A binder for this site on a RidA family protein from a Dehalococcoidia bacterium had to satisfy several kinds of chemistry at once. Flexible loops displayed greasy and aromatic side chains beside exposed backbone, while a neighbouring helix presented both positive and negative charges. Covering such a surface displaces water, whose hydrogen bonds then need replacing.

Target sequence: MAREYIDVLRLPESMPWHYSQAVKVGNTVYVAGQVGAGEGSIEAQTQKAYESVVDVLAKAGATMDHVVRETVYLADRSKLPEVAKIRETFYGERFPASTAVFSGSGDGYDIEVEVTAVIDE

Starting binder: SEELAKAIRKAVKLVEDELIEFLRENSNIEDDEEIKMIARHIMNYVIPAMRFGYGKSDDPEEIYEEKRELAFKILDQFFEENPELNKNGKPVR

Modelled complex:
């Protein structure tokens, strides 16, 4: 299957590190982790992270309804209920296969969301 | 530390706001939500840089300047790829 490299915007070649925001292989879209940078509350960060996932999926011709796999990286496990409240506004009747990973922060964000989507037919 | 994380969040917010204002003043993009989306995705690239060992300063002013420099490099590339969106017809410096 052909690979399509997808970015809302691209990194300059002069940058010392590169990645694509998504890679599409056939009808499968692999989305790099998105963060809710600059926000104070976990709710605001979660909203911003999922909005960024939506933006990248849209560039690939996909929506949140196509998401089949999700990993949520969360610095503070006690915040999972607040994350879940926001998260449920982005998914419909069915939720993707999902794992929460509890890891520290240190870079100005407390949540990162990565997804894999499969576009129907 | 918590104090470092707070300084990073403040620096990120300041840079994001600067990108938004710069785009409002210097681009042909009329939709403010599109401007905010572009700024958000620039910052999605900039913030992980510390995760990969890039920019290891603990000084808030150095953190801000480094984030700003990276952010505006990405914006320059955006205008190079989309010259019609630049009001001045030139890349951002």
């Amino acid at each position: 299957m052909a690979r399509e490299y997808i970015d809302v915007l691209r990194l300059p070649e002069s940058m010392p590190w590169h990645y694509s925001q998504a890679v599409k292989v056939g009808n499968t879209v692999y989305v790099a982790g998105q963060v809710g940078a600059g926000e104070g509350s976990i709710e605001a960060q979660t909203q911003k992270a999922y909005e960024s996932v939506v933006d990248v999926l849209a560039k690939a011709g996909a929506t949140m309804d196509h998401v089949v796999r999700e990993t949520v990286y969360l610095a503070d496990r006690s915040k999972l209920p607040e994350v879940a409240k926001i998260r449920e506004t982005f998914y419909g009747e069915r939720f993707p296969a999902s794992t929460a990973v509890f890891s520290g922060s240190g870079d100005g964000y407390d949540i990162e969301v990565e997804v894999t989507a499969v576009i129907d037919e | 530390s918590e104090e470092l994380a707070k300084a990073i969040r403040k620096a990120v917010k300041l840079v994001e706001d600067e990108l938004i204002e710069f785009l409002r003043e210097n681009s042909n993009i009329e939709d403010d939500e599109e401007i905010k989306m572009i700024a958000r995705h620039i910052m999605n690239y900039v913030i992980p840089a510390m995760r990969f060992g890039y920019g290891k300063s603990d000084d808030p002013e150095e953190i801000y300047e480094e984030k700003r420099e990276l952010a505006f490099k990405i914006l320059d590339q955006f205008f190079e790829e989309n010259p019609e969106l630049n009001k001045n017809g030139k890349p951002v410096r």

The binder was a 93-residue miniprotein whose three helices faced the target. Every structure and binding effect described here was computed, and none was measured.

## Mutant 1: M50->F

The binder's M50, on helix 2, only grazed the target's D107. Phenylalanine was predicted to leave binding about unchanged. The ring made the same glancing contact, apparently finding little more to cover.

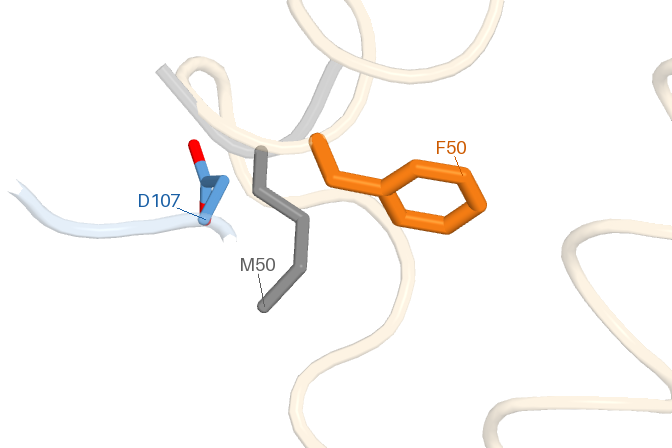
M50->F near the target's D107, with the old side chain gray, the new one orange and target residues blue. Here and below, any dashes link polar atoms that lie close in one sampled model; the discussion ignores those that don't recur across predictions.

## Mutant 2: H41->K and Y54->V

H41, on helix 2, lay against the target's V8, L9, S52 and D55 and hydrogen-bonded to its Q21 and D55. Y54, in a binder loop, touched the target's P16. Together, the mutations were predicted to weaken binding. Lysine kept only the hydrophobic contacts, and valine had no stable partner. A flexible amine may substitute poorly for a ring with fixed bonding directions, although either mutation could have been responsible.

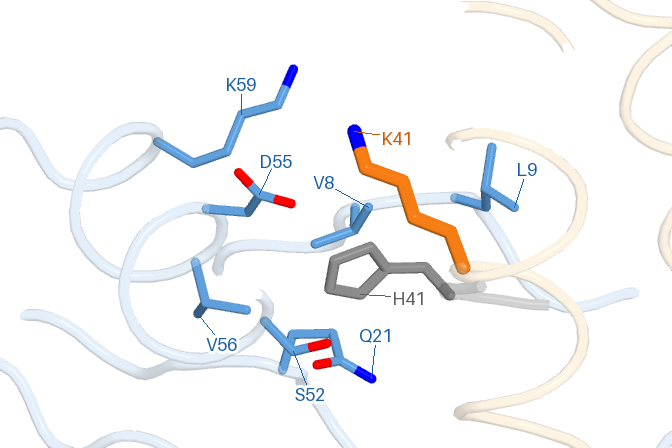
H41->K among the target's V8, L9, Q21, S52 and D55.

## Mutant 3: M37->F and R40->E

On helix 2, M37 touched the target's D55, while R40 lay along its K48, hydrogen-bonded to its S52 and formed a salt bridge with its D55. This mutant ranked worse. Phenylalanine added contact with the target's V8, and glutamate paired with its K48, but arginine's polar links disappeared. Placing an acid near an aspartate was a plausible cost, though the mutations were not separated.

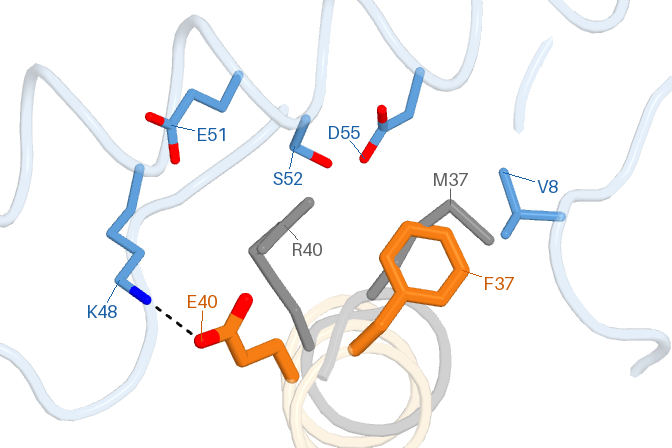
M37->F and R40->E beside the target's V8, K48, S52 and D55.

## Mutant 4: N44->V

N44, midway along helix 2, hydrogen-bonded to the target's Q34, S52 and V35 backbone. Valine was predicted to impair binding. It merely brushed the target's Y19 and Q34, probably because this short, branched side chain offered neither hydrogen bonds nor enough reach to compensate through packing.

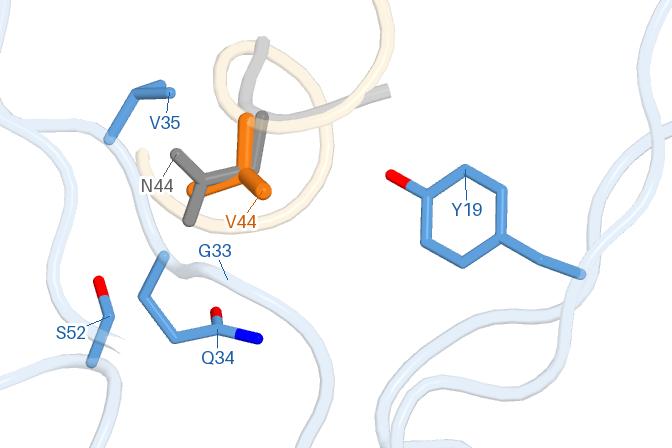
N44->V near the target's Y19, Q34, V35 and S52.

## Mutant 5: R9->Q and N44->L

Here the polar N44 was replaced along with R9, which sat on helix 1, touching the target's G108 and forming a salt bridge with its D110. The combination was predicted to be harmless, and the working design stayed unchanged. Glutamine touched the target's G38 and bonded to its E39 backbone. Leucine packed against the target's V35 and used its own backbone to bond to the target's Y19. New contacts may have offset the losses, so asparagine was not indispensable in this setting.

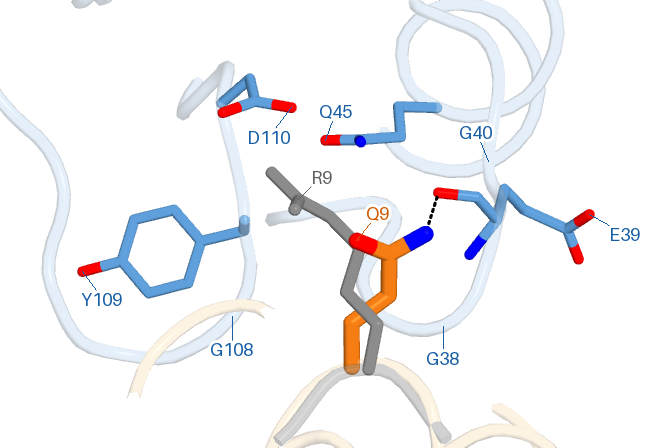
R9->Q beside the target's G38, E39, G108 and D110.

## Mutant 6: N44->Y and A49->R

Both mutations enlarged helix 2 residues: N44, with its hydrogen bonds, and A49, which had no lasting target contact. The mutant ranked far worse. Its position on the target could not be modelled reliably, leaving no contacts to interpret. Crowding by tyrosine was one possibility, but arginine could also have contributed.

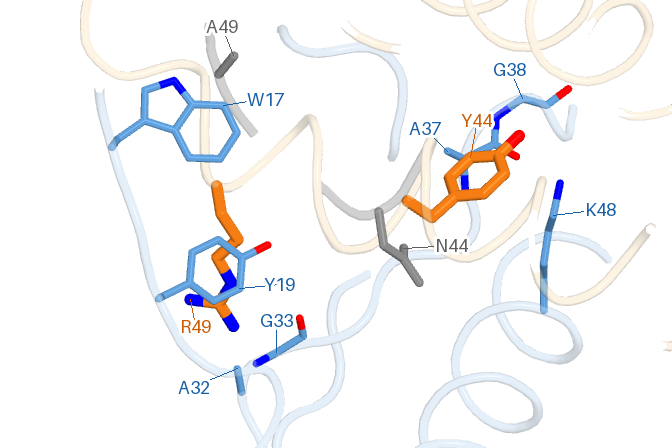
N44->Y and A49->R, overlaid on the working design's pose, near the target's W17, Y19, G33 and K48.

## Mutant 7: L70->S

L70, on helix 3, rested against the target's M15. Serine made little difference to predicted binding. It lost that contact, suggesting that this hydrophobic patch contributed little, or that a new salt bridge from the binder's K13 to the target's E39 helped compensate.

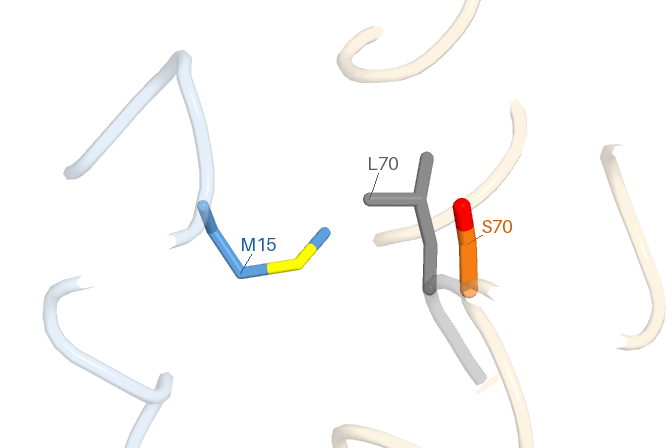
L70->S beside the target's M15.

## Mutant 8: A49->E

A49, which made no persistent target contact, now changed alone. The ranking hardly moved, and alanine was retained. Glutamate also found no partner, so this position apparently tolerated a longer, charged residue without profiting from it.

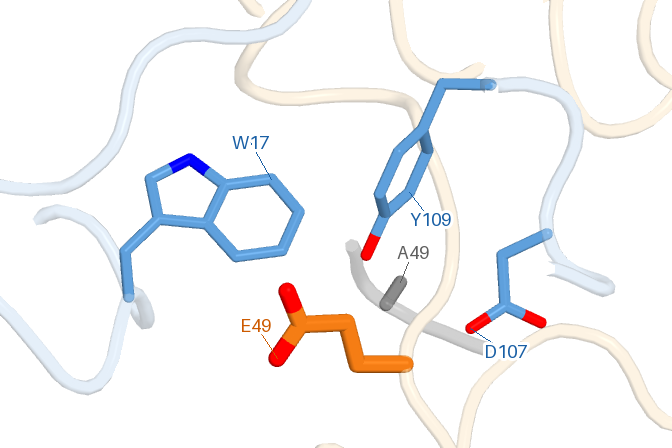
A49->E with the target's W17, D107 and Y109.

## Mutant 9: E16->Y and Y45->W

E16, on helix 1, formed a salt bridge with the target's K48. Y45, on helix 2, hydrogen-bonded to the target's D7 and L9 backbone and nestled among its L9, L11, Y19 and Q21. The pair was predicted to be neutral and was not kept. The new tyrosine packed against and hydrogen-bonded to the target's K48. Tryptophan gave up the hydrogen bond to the target's D7 but reached its W17. Each replacement seemed to preserve much of the old role.

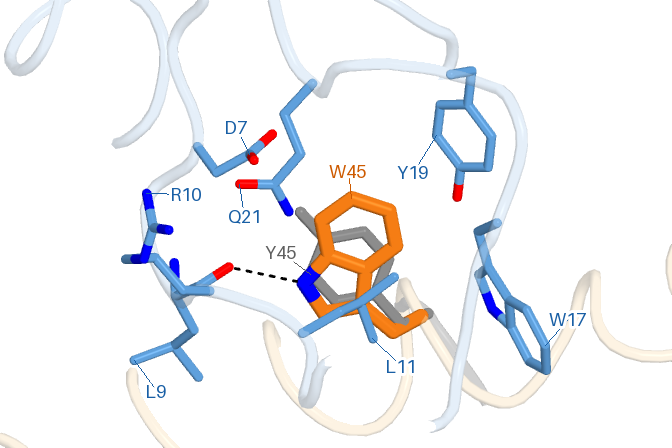
Y45->W among the target's D7, L9, L11, W17, Y19 and Q21.

## Mutant 10: K73->E and Q77->G

On helix 3, K73 skimmed the target's P12 and Q77 packed against it. These mutations were predicted to improve binding, and both entered the working design. Neither new residue made more than a marginal contact, but the binder's I74 gained packing with the target's W17. Removing a side chain may have let the target's loop settle differently, though the contacts did not clearly explain the gain or identify its source.

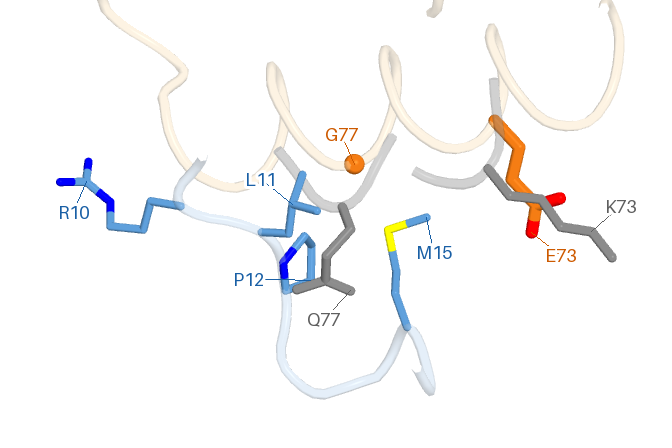
K73->E and Q77->G facing the target's L11, P12 and M15.

## Mutant 11: P48->Q

The binder's P48, within helix 2, touched the target's Y19. Glutamine was predicted to strengthen binding and was carried forward. It kept that contact and added a hydrogen bond to the target's G33 backbone. Proline lacks the backbone NH that helices normally use, so a more regular helix may also have helped.

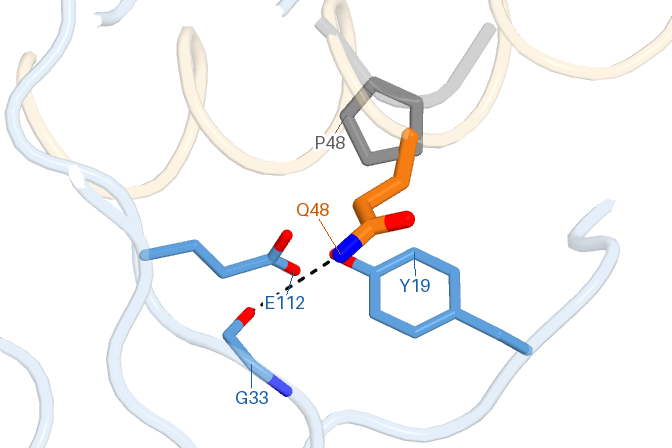
P48->Q near the target's Y19, G33 and E112.

## Mutant 12: H41->Q

H41, still hydrogen-bonded to the target's Q21 and D55, was now replaced on its own. Glutamine was predicted to be very harmful. It retained the target's V8, L9 and Q21 as partners but lost S52 and D55. The binder's R40 also lost its bond to the target's S52. As with lysine, contact with the target's helix disappeared, suggesting that histidine's ring bridged loop and helix especially well.

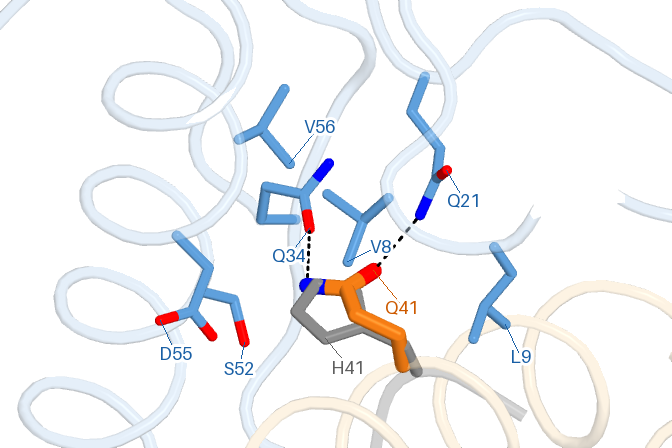
H41->Q among the target's V8, L9, Q21, S52 and D55.

## Mutant 13: E69->D

E69, on helix 3, had no regular target partner. Shortening it left the ranking essentially level, and the mutation was not adopted. Aspartate preserved the charge and likewise stayed clear of the target, which probably explained the indifference.

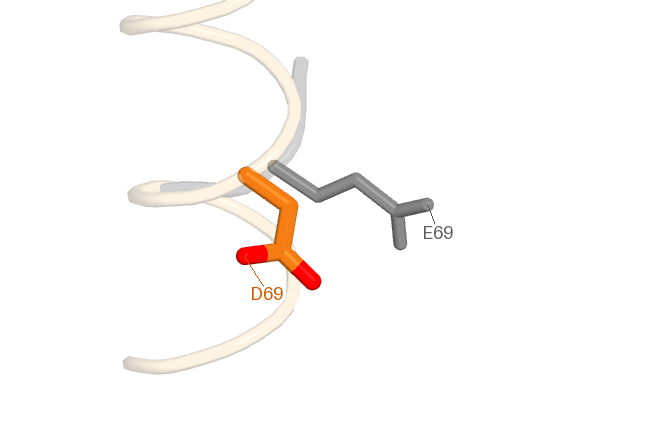
E69->D, with no target residue close enough to draw.

## Mutant 14: H41->Q and K67->H

The mutation at the bridging H41 recurred alongside one at K67, a helix 3 residue then without a stable target contact. Predicted binding was greatly weakened. Glutamine again missed the target's S52 and D55, while the new histidine found no partner. Given its effect alone, H41->Q probably accounted for the decline.

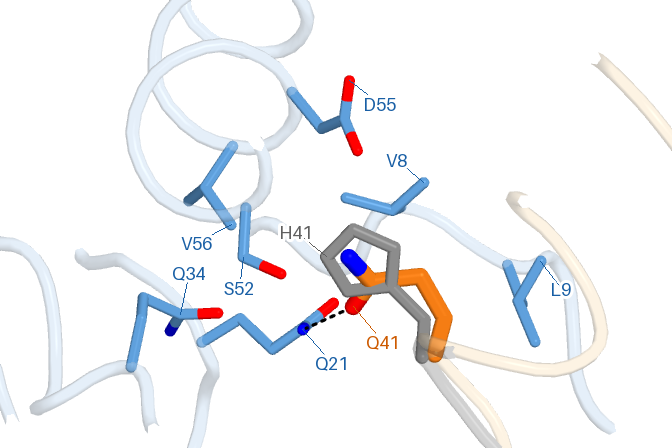
H41->Q near the target's Q21, S52 and D55.

## Mutant 15: K13->I and R40->Q

In the working design, K13 on helix 1 touched the target's E39. R40 formed salt bridges with the target's E51 and D55, bonded to its S52 and lay along its K48. This pair was predicted to impair binding. Isoleucine touched the target's G38, while glutamine engaged only its K48. Both mutants lacking R40 had thus ranked worse, consistent with a preference for positive charge there, although each carried another mutation.

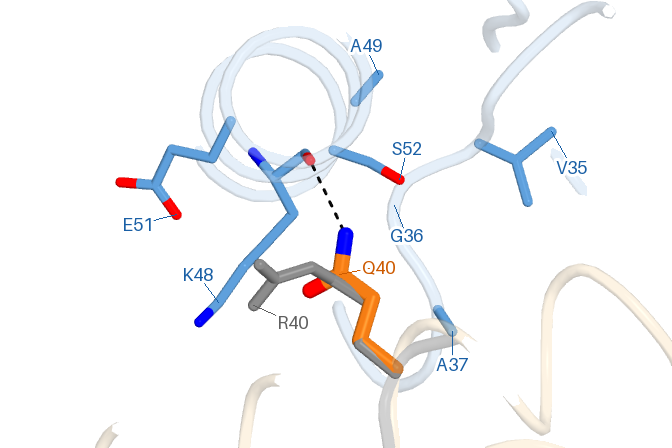
R40->Q beside the target's K48, E51 and S52.

## Mutant 16: R9->K and I47->V

R9 touched the target's G38 and G108 and paired with its D110, while I47, on helix 2, covered its A37 and Y109. The mutant ranked better and became the working design. Lysine kept the salt bridge and added a backbone-to-backbone hydrogen bond with the target's E39. Valine kept isoleucine's partners and added the target's D107. Slightly smaller side chains may have fitted these loops more closely, but neither could be credited alone.

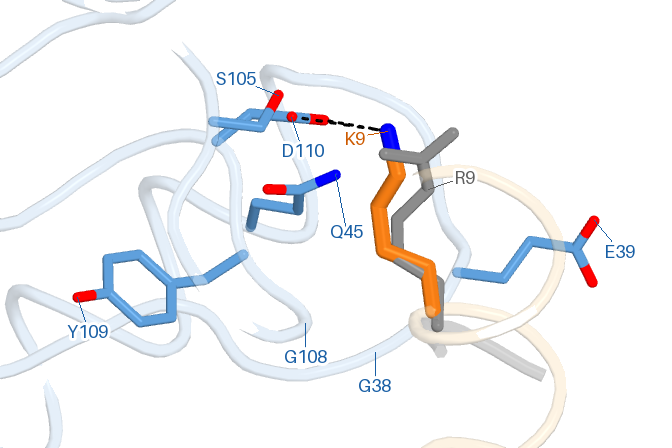
R9->K among the target's G38, E39, G108 and D110.

## What the target wanted

The best design carried R9->K, I47->V, P48->Q, K73->E and Q77->G. It ranked far better than the start, with a confidently modelled interface.

Final binder: SEELAKAIKKAVKLVEDELIEFLRENSNIEDDEEIKMIARHIMNYVVQAMRFGYGKSDDPEEIYEEKRELAFEILDGFFEENPELNKNGKPVR

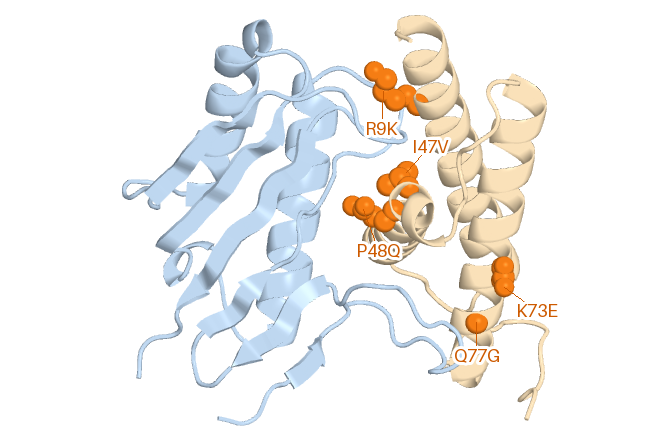
The final complex, with the target pale blue, the binder pale orange and mutated side chains as orange spheres.

The predictions favored an interface centred on helix 2. The clearest preference was for histidine at binder position 41, linking the target's V8 and L9 to its Q21, S52 and D55. Arginine at 40 suited the target's acidic E51 and D55. Position 44 accommodated asparagine, or leucine alongside R9->Q, and 45 carried a large aromatic ring. Glutamine beat proline at 48, although its bond to the target's G33 did not persist in the final model.

Around this core, the favored design placed lysine at 9 against the target's D110, a compact hydrophobic residue at 47, and glutamate at 73 together with glycine at 77. The substitutions tried alone at binder positions 49, 50, 69 and 70 mattered little. The predictions argued against replacing H41 or putting valine at 44 and, less directly, against removing the positive charge at 40 or adding bulk at 44 and 49 together.